# Swaps in a nanobody against a cyanobacterial calcium-binding protein

Target, a calcium-binding protein from Cyanophyceae: MAIYSGTSGSDVLYGSSFNDSIYGFGGSDSLYGFGGGDYLDGYGGGTEYDDLFGGTGSDTFVLGDSVFGVSYLGLGYATIKDWNASEDYIQVFNGFGQYRLSYEYWEGSSLLDTAIYYNNDLIGVVQDTTNVSISRDFLFV

Starting nanobody, numbered sequentially: QLQLVESGGGLVQAGGSMRLSCAASRNSELLKVGWHRQAPGKQRELVAKIFLDWTDYADSVKGRFTISRDNTKNTVYLQMNSLKVEDTAVYYCAARLAYDTPDYWGQGTQVTVSS

Folding the sequences together gives this model.
Amino acid sequence: MAIYSGTSGSDVLYGSSFNDSIYGFGGSDSLYGFGGGDYLDGYGGGTEYDDLFGGTGSDTFVLGDSVFGVSYLGLGYATIKDWNASEDYIQVFNGFGQYRLSYEYWEGSSLLDTAIYYNNDLIGVVQDTTNVSISRDFLFV
Amino acid sequence: QLQLVESGGGLVQAGGSMRLSCAASRNSELLKVGWHRQAPGKQRELVAKIFLDWTDYADSVKGRFTISRDNTKNTVYLQMNSLKVEDTAVYYCAARLAYDTPDYWGQGTQVTVSS
């Protein structure tokens, strides 16, 4: 298990075939988990548009945590590029607001995406799929 | 068992300054740290955060509070200047440690600002 960290600028970060934790920091980043069960947290503050690629294995895509709360509030959002409903999870902060899914066109192909809202604020997009469920896929922390 | 330990709280007059510290009970590197506060009858509020070199603050404390890190001591500080009565609260540090997956919370330290 290794930790990979970006900079305040836009970065491309590559994990390994093992379980990794990948932190994009500031800027709009691309995070590649590859193999293993990976923890992908692109958010560093401000307005960011991060791309998260889990790869194989059971990956956790981070849209919030208990240390910082909800990520991507305001403008900006994370895009989950390769969602696998059978093994991946989305980590969100268990705040006082409400999470809502909506099927919309935001990224990728003409297929619908799953948009993730916190109190009408877009924080994430699961690209090219509607196979996302709050009860099944969200890890509230 | 590993714990986060806050220190430095107490009583201070309005306009004064106070410095809080957050460290793990074993000498562990803190990857990211948030300072939260909870005043009586109010919801807990994130007031300052640091992740490596990134910092950010709630609007209510911008320009008055500074979060910083001393990597030689594995300690995160919250410097609170120009304190106001409304800053009275229990202050908690929350952290993700390096090479550890759980998030940790301290027990809190009372800060009381008197007029």

All structures and binding outcomes here are computed, not measured.

## K32R and D103A

Problem: The starting nanobody is the current lead. Its Lys32 (CDR1) salt-bridges target Asp41 and Asp65, and its Asp103 (CDR3) hydrogen-bonds to target Ser66. Is K32R/D103A predicted to bind more tightly?

Solution: No, far less tightly. No reliable pose emerges, and neither swap can be blamed alone.

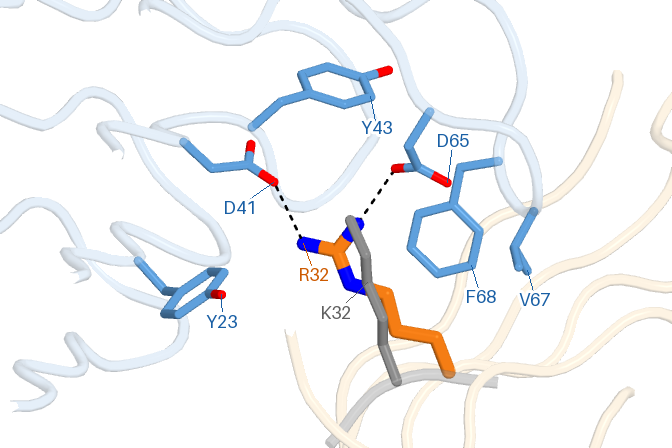
K32R near target Asp41 and Asp65, with the old side chain gray, the new orange and target residues blue. Here and below, any dashes link polar atoms that lie close in one sampled model; some don't hold up in repeat predictions, and the text doesn't count them.

## F51L and R96I

Problem: Binder Phe51 (CDR2) touches target Tyr23, Phe25 and Phe68; binder Arg96 (CDR3) hydrogen-bonds to target Tyr23 and Tyr39. Before ordering F51L/R96I, should you expect better or worse binding?

Solution: About the same, so the lead stays. Leu51 meets target Phe25, Gly44 and Phe68, and Ile96 meets target Val67, perhaps offsetting the lost hydrogen bonds.

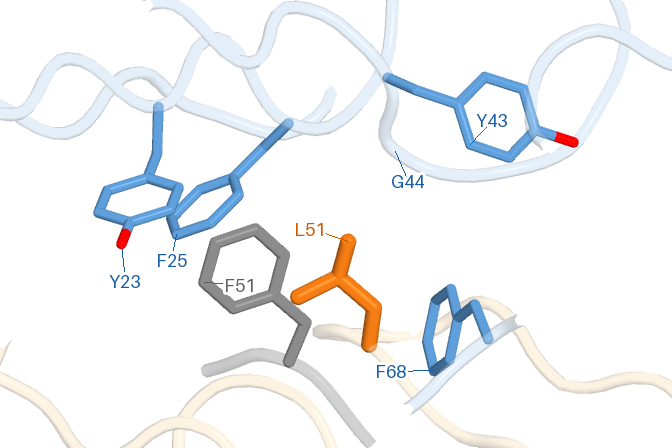
F51L beside target Tyr23, Phe25 and Phe68.

## A94Y and R96I

Problem: In CDR3, Ala94 rests against target Val67, and Arg96 bonds to two target tyrosines. What is the expected outcome of A94Y/R96I?

Solution: Probably diminished binding. Both new side chains contact target Val67, possibly crowding it, and Tyr94 also reaches target Ser66.

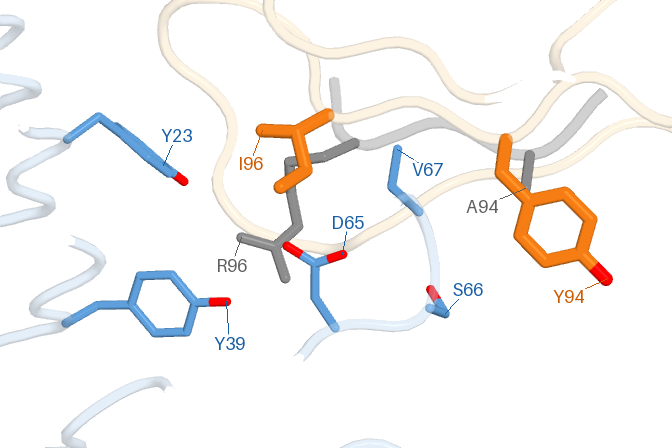
A94Y and R96I around target Ser66 and Val67.

## L31V, K49L, D53H and A95Y

Problem: Binder Leu31 touches target Tyr23, and Lys49 target Phe68. Binder Asp53 lacks a steady partner, while Ala95 grazes target Val67. Is L31V/K49L/D53H/A95Y modelled as stronger or weaker than the current lead?

Solution: Much weaker. Without a dependable pose, the cause remains unclear.

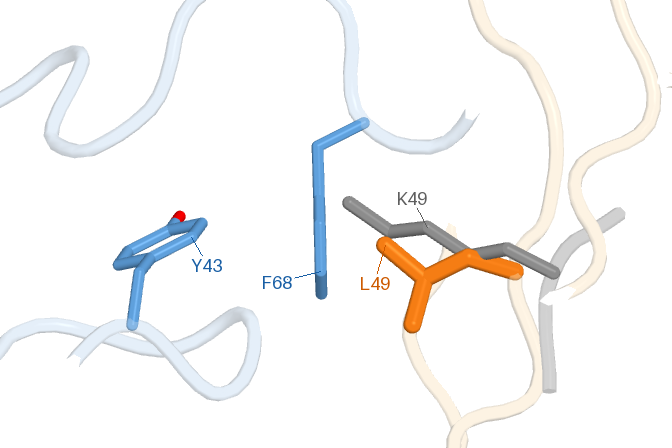
K49L near target Tyr43 and Phe68.

## I50M and R96V

Problem: Binder Ile50 (CDR2) brushes target Phe68, and Arg96 bonds to target Tyr23 and Tyr39. Would you keep I50M/R96V or drop it?

Solution: Drop it; predicted binding suffers. Met50 remains peripheral, and Val96 touches target Val67. Packing lost by binder Lys32 and Phe51 may contribute.

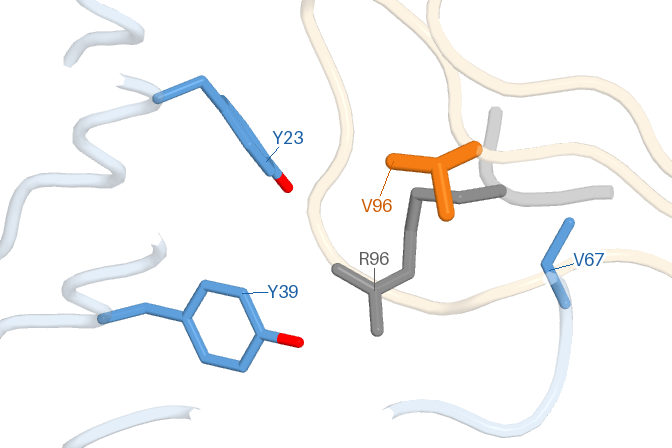
R96V with target Tyr23, Tyr39 and Val67.

## V33A and R96K

Problem: Binder Val33 (CDR1) skims target Val67 and Phe68, and Arg96 bonds to the target tyrosines. Is V33A/R96K predicted to bind more tightly?

Solution: No, about as tightly, so the lead stands. Ala33 still makes little contact, while Lys96 lies against target Tyr23, suggesting that arginine's hydrogen bonds are replaceable.

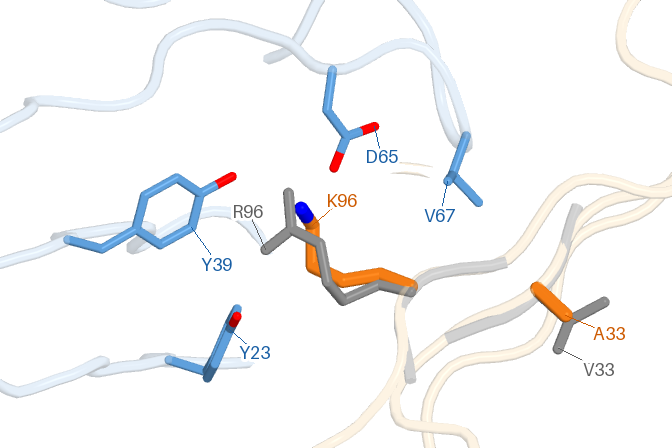
V33A and R96K with target Tyr23, Tyr39 and Val67.

## T101R

Problem: Binder Thr101 (CDR3) has no steady contact. If you order T101R, should you expect better or worse binding?

Solution: Neither, and the lead is unchanged. Arg101 touches target Met1 and hydrogen-bonds to target Ser21 and the Asp20 backbone, without evident benefit.

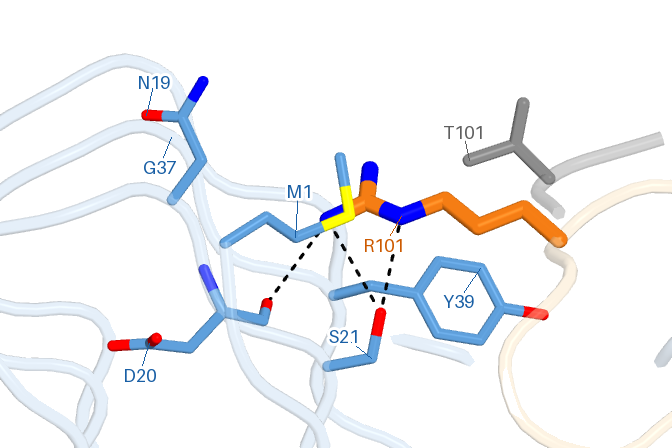
T101R near target Met1, Asp20 and Ser21.

## G34R

Problem: Binder Gly34 (CDR1) lies just within reach of target Val67 and Phe68. What is the expected outcome of G34R?

Solution: Probably greatly diminished binding, with no convincing pose. Arginine likely needs more room than glycine's site offers.

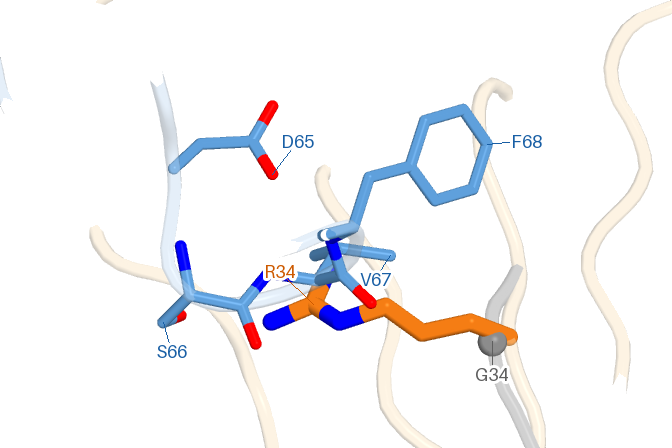
G34R laid onto the earlier pose, beside target Val67 and Phe68.

## K32R, F51L, W54Y and T101R

Problem: Binder Lys32 pairs with target Asp41 and Asp65, Phe51 meets the target's aromatic rings, Trp54 (CDR2) grazes target Gly44, and Thr101 is unengaged. Is K32R/F51L/W54Y/T101R a stronger or weaker predicted binder?

Solution: Stronger, and this candidate becomes the current lead. Arg32 keeps both salt bridges and adds a hydrogen bond to the target's Tyr43 backbone. Tyr54 bonds to the target's Gly45 backbone and lies against Gly45, Gly46 and Phe68. Leu51 meets target Phe25, Gly44 and Phe68, and Arg101 target Tyr39. The backbone bonds may help, though no swap earns sole credit.

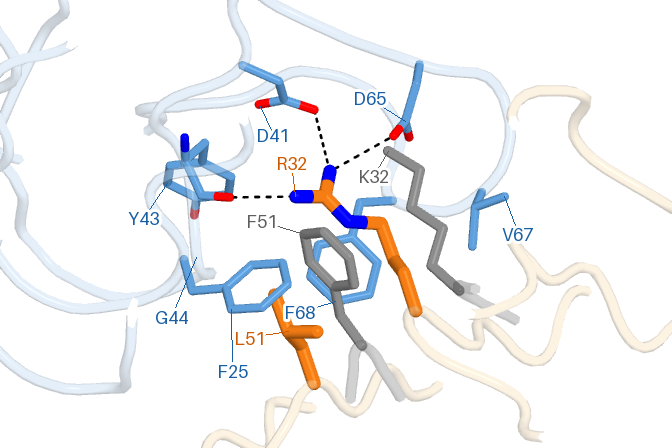
K32R and F51L with target Asp41, Tyr43, Asp65 and Phe68.

## Y54E

Problem: Binder Tyr54 covers the target's glycine-rich loop at Gly45 and Gly46. Would you keep Y54E or drop it?

Solution: Drop it; modelled binding falls. Glu54 only brushes target Ser8 and Gly44. Glycines leave their backbone exposed, which plausibly suits a flat ring with a hydrogen-bond donor better than a carboxylate.

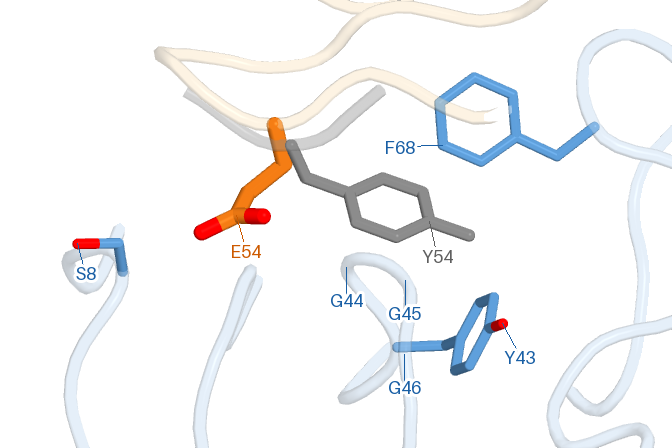
Y54E by target Ser8, Gly44, Gly45 and Gly46.

## R32F

Problem: Binder Arg32 salt-bridges target Asp41 and Asp65. Is R32F predicted to bind more tightly than the current lead?

Solution: No, far less tightly, and no reliable pose forms. Phenylalanine cannot pair with either aspartate, so positive charge probably matters here.

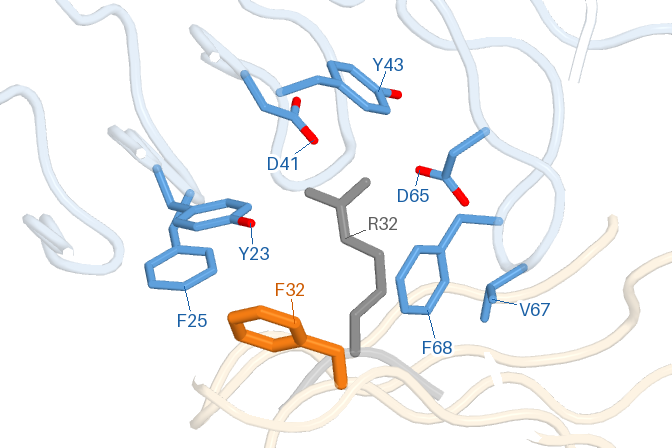
R32F near target Asp41 and Asp65.

## A98L and Y99G

Problem: In CDR3, Ala98 and Tyr99 scarcely reach target Ile3. Before ordering A98L/Y99G, should you expect better or worse binding?

Solution: Better, and both swaps join the lead. Leu98 nestles against target Ile3, Tyr23 and Phe25, while the Gly99 backbone hydrogen-bonds to target Tyr23. Glycine's flexibility may help leucine cover this hydrophobic patch. Binder Arg32 shifts onto target Tyr23 and Phe25, giving up its bonds to Tyr43 and Asp65.

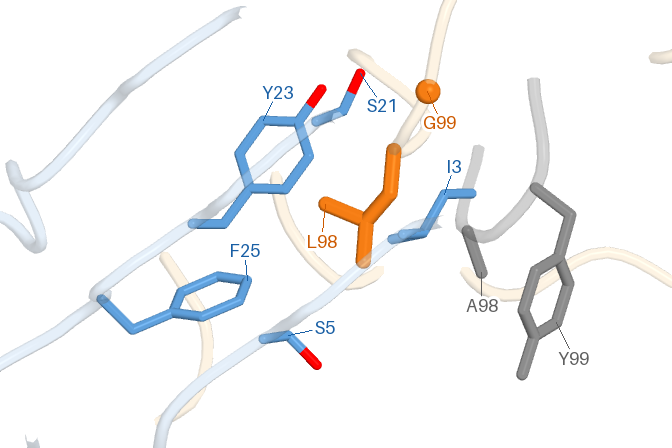
A98L and Y99G near target Ile3, Tyr23 and Phe25, with the old binder laid onto the new pose.

## G34K, Y54V, R96K and D100T

Problem: Binder Gly34 grazes target Phe68, Tyr54 bonds to target Gly45, Arg96 now salt-bridges target Asp65, and Asp100 touches target Met1. What is the expected outcome of G34K/Y54V/R96K/D100T?

Solution: Probably much weaker binding, without a trustworthy pose. Lys34 may crowd the interface, echoing G34R, although the other swaps could contribute.

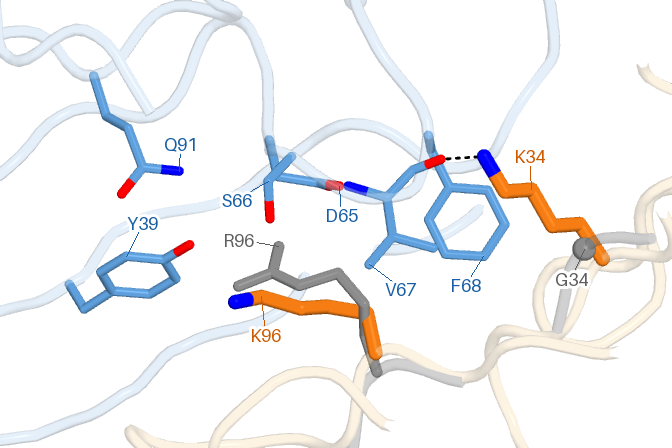
G34K and R96K around target Asp65, Val67 and Phe68.

## R96L

Problem: Binder Arg96 lies along target Asp65, Val67 and Phe68, salt-bridging the aspartate. Is R96L a stronger or weaker predicted binder?

Solution: Stronger, making it the current lead. Leu96 touches the same residues without the salt bridge, and binder Arg101 regains target Tyr39. Leucine may provide packing without the cost of burying a charge. Isoleucine and valine bring no gain in earlier candidates, but their shapes and accompanying swaps differ.

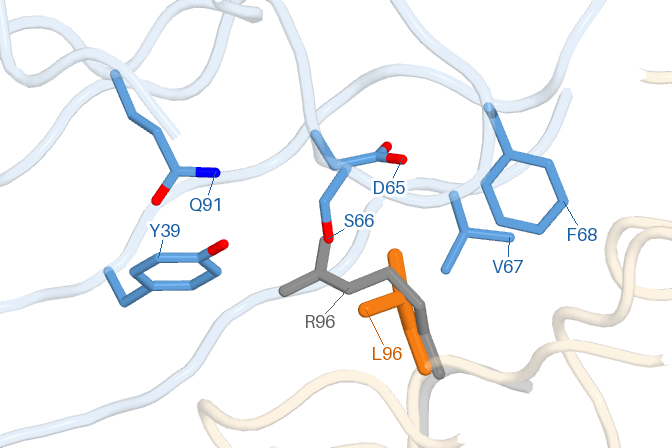
R96L against target Asp65, Val67 and Phe68.

## L51Y, L97Y, R101H and D103W

Problem: Binder Leu51 contacts target Gly44 and Phe68, Leu97 skims target Tyr23, Arg101 touches target Tyr39, and Asp103 bonds to target Ser66. Would you keep L51Y/L97Y/R101H/D103W?

Solution: Drop it; predicted binding suffers badly. Tyr51 adds target Phe25, His101 bonds to target Ser21, and Tyr97 has no steady partner. Trp103 trades its hydrogen bond for packing. That trade, or binder Arg32 leaving target Tyr23 and Phe25, may outweigh the additions.

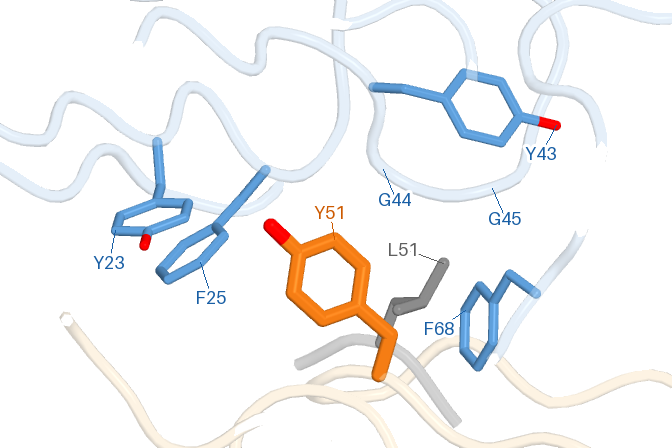
L51Y among target Phe25, Gly44 and Phe68.

## I50V, L51H, Y54S and L98N

Problem: Binder Ile50 is unengaged, Leu51 and Tyr54 line the target's glycine-rich loop, and Leu98 covers target Ile3, Tyr23 and Phe25. Is I50V/L51H/Y54S/L98N predicted to bind more tightly?

Solution: No, far less tightly, with no credible pose. Making three packing residues smaller or more polar likely removes too much nonpolar contact.

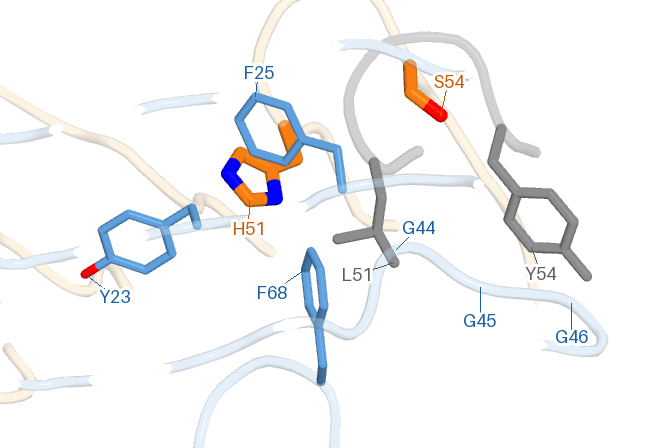
L51H and Y54S near target Gly44, Gly45 and Phe68.

## D53L and A94V

Problem: Binder Asp53 (CDR2) brushes target Ser8, and Ala94 meets target Val67. If you order D53L/A94V, should you expect better or worse binding?

Solution: Much worse. Leu53 finds no steady partner, and Val94 still touches target Val67, but binder Leu96 loses that contact. Together with the A94Y candidate, this suggests limited room at 94, though neither isolates it.

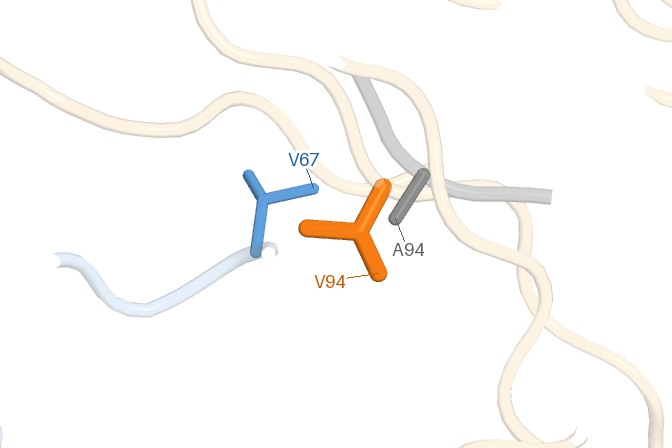
A94V beside target Val67.

## L30M

Problem: Binder Leu30 (CDR1) makes no lasting target contact. What is the expected outcome of L30M?

Solution: Probably sharply diminished binding. Met30 is also unengaged, so its contacts offer no explanation. The effect may be indirect, since binder Arg32 moves from target Tyr23 and Phe25 back toward Tyr43 and Asp65.

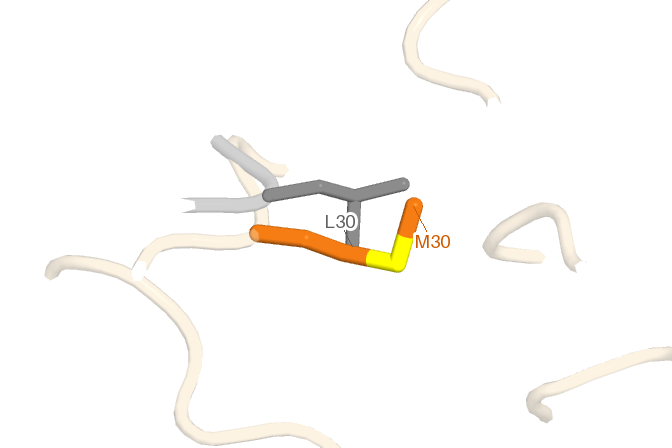
L30M, with no target residue close enough to draw.

## What the predictions favor

The best design carries K32R, F51L, W54Y, R96L, A98L, Y99G and T101R, and is predicted to bind far better than the start.

Final sequence: QLQLVESGGGLVQAGGSMRLSCAASRNSELLRVGWHRQAPGKQRELVAKILLDYTDYADSVKGRFTISRDNTKNTVYLQMNSLKVEDTAVYYCAALLLGDRPDYWGQGTQVTVSS

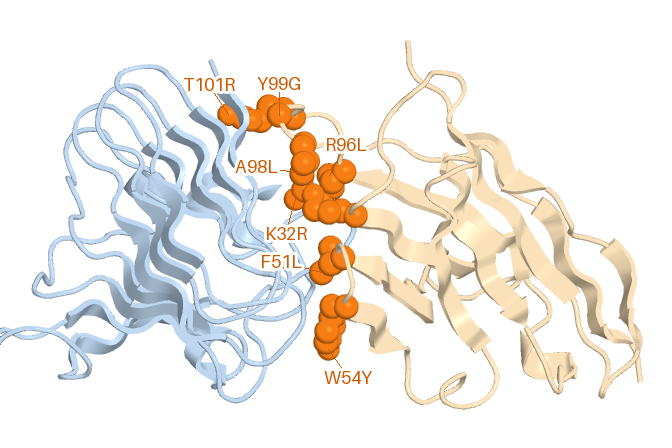
The final complex, with the target pale blue, the binder pale orange and changed side chains as orange spheres.

The predictions favor a positive charge at binder position 32, facing target Asp41, amid hydrophobic packing. Leucines suit position 96 against target Val67 and Phe68, and position 98, alongside Gly99, against target Ile3, Tyr23 and Phe25. Binder Tyr54 suits the target's glycine-rich loop, with leucine accepted nearby at 51.

They disfavor long, charged side chains at 34, phenylalanine at 32, glutamate at 54 and methionine at 30. Less certainly, candidates with several swaps argue for keeping binder Ala94 small and preserving Asp103's hydrogen bond to target Ser66.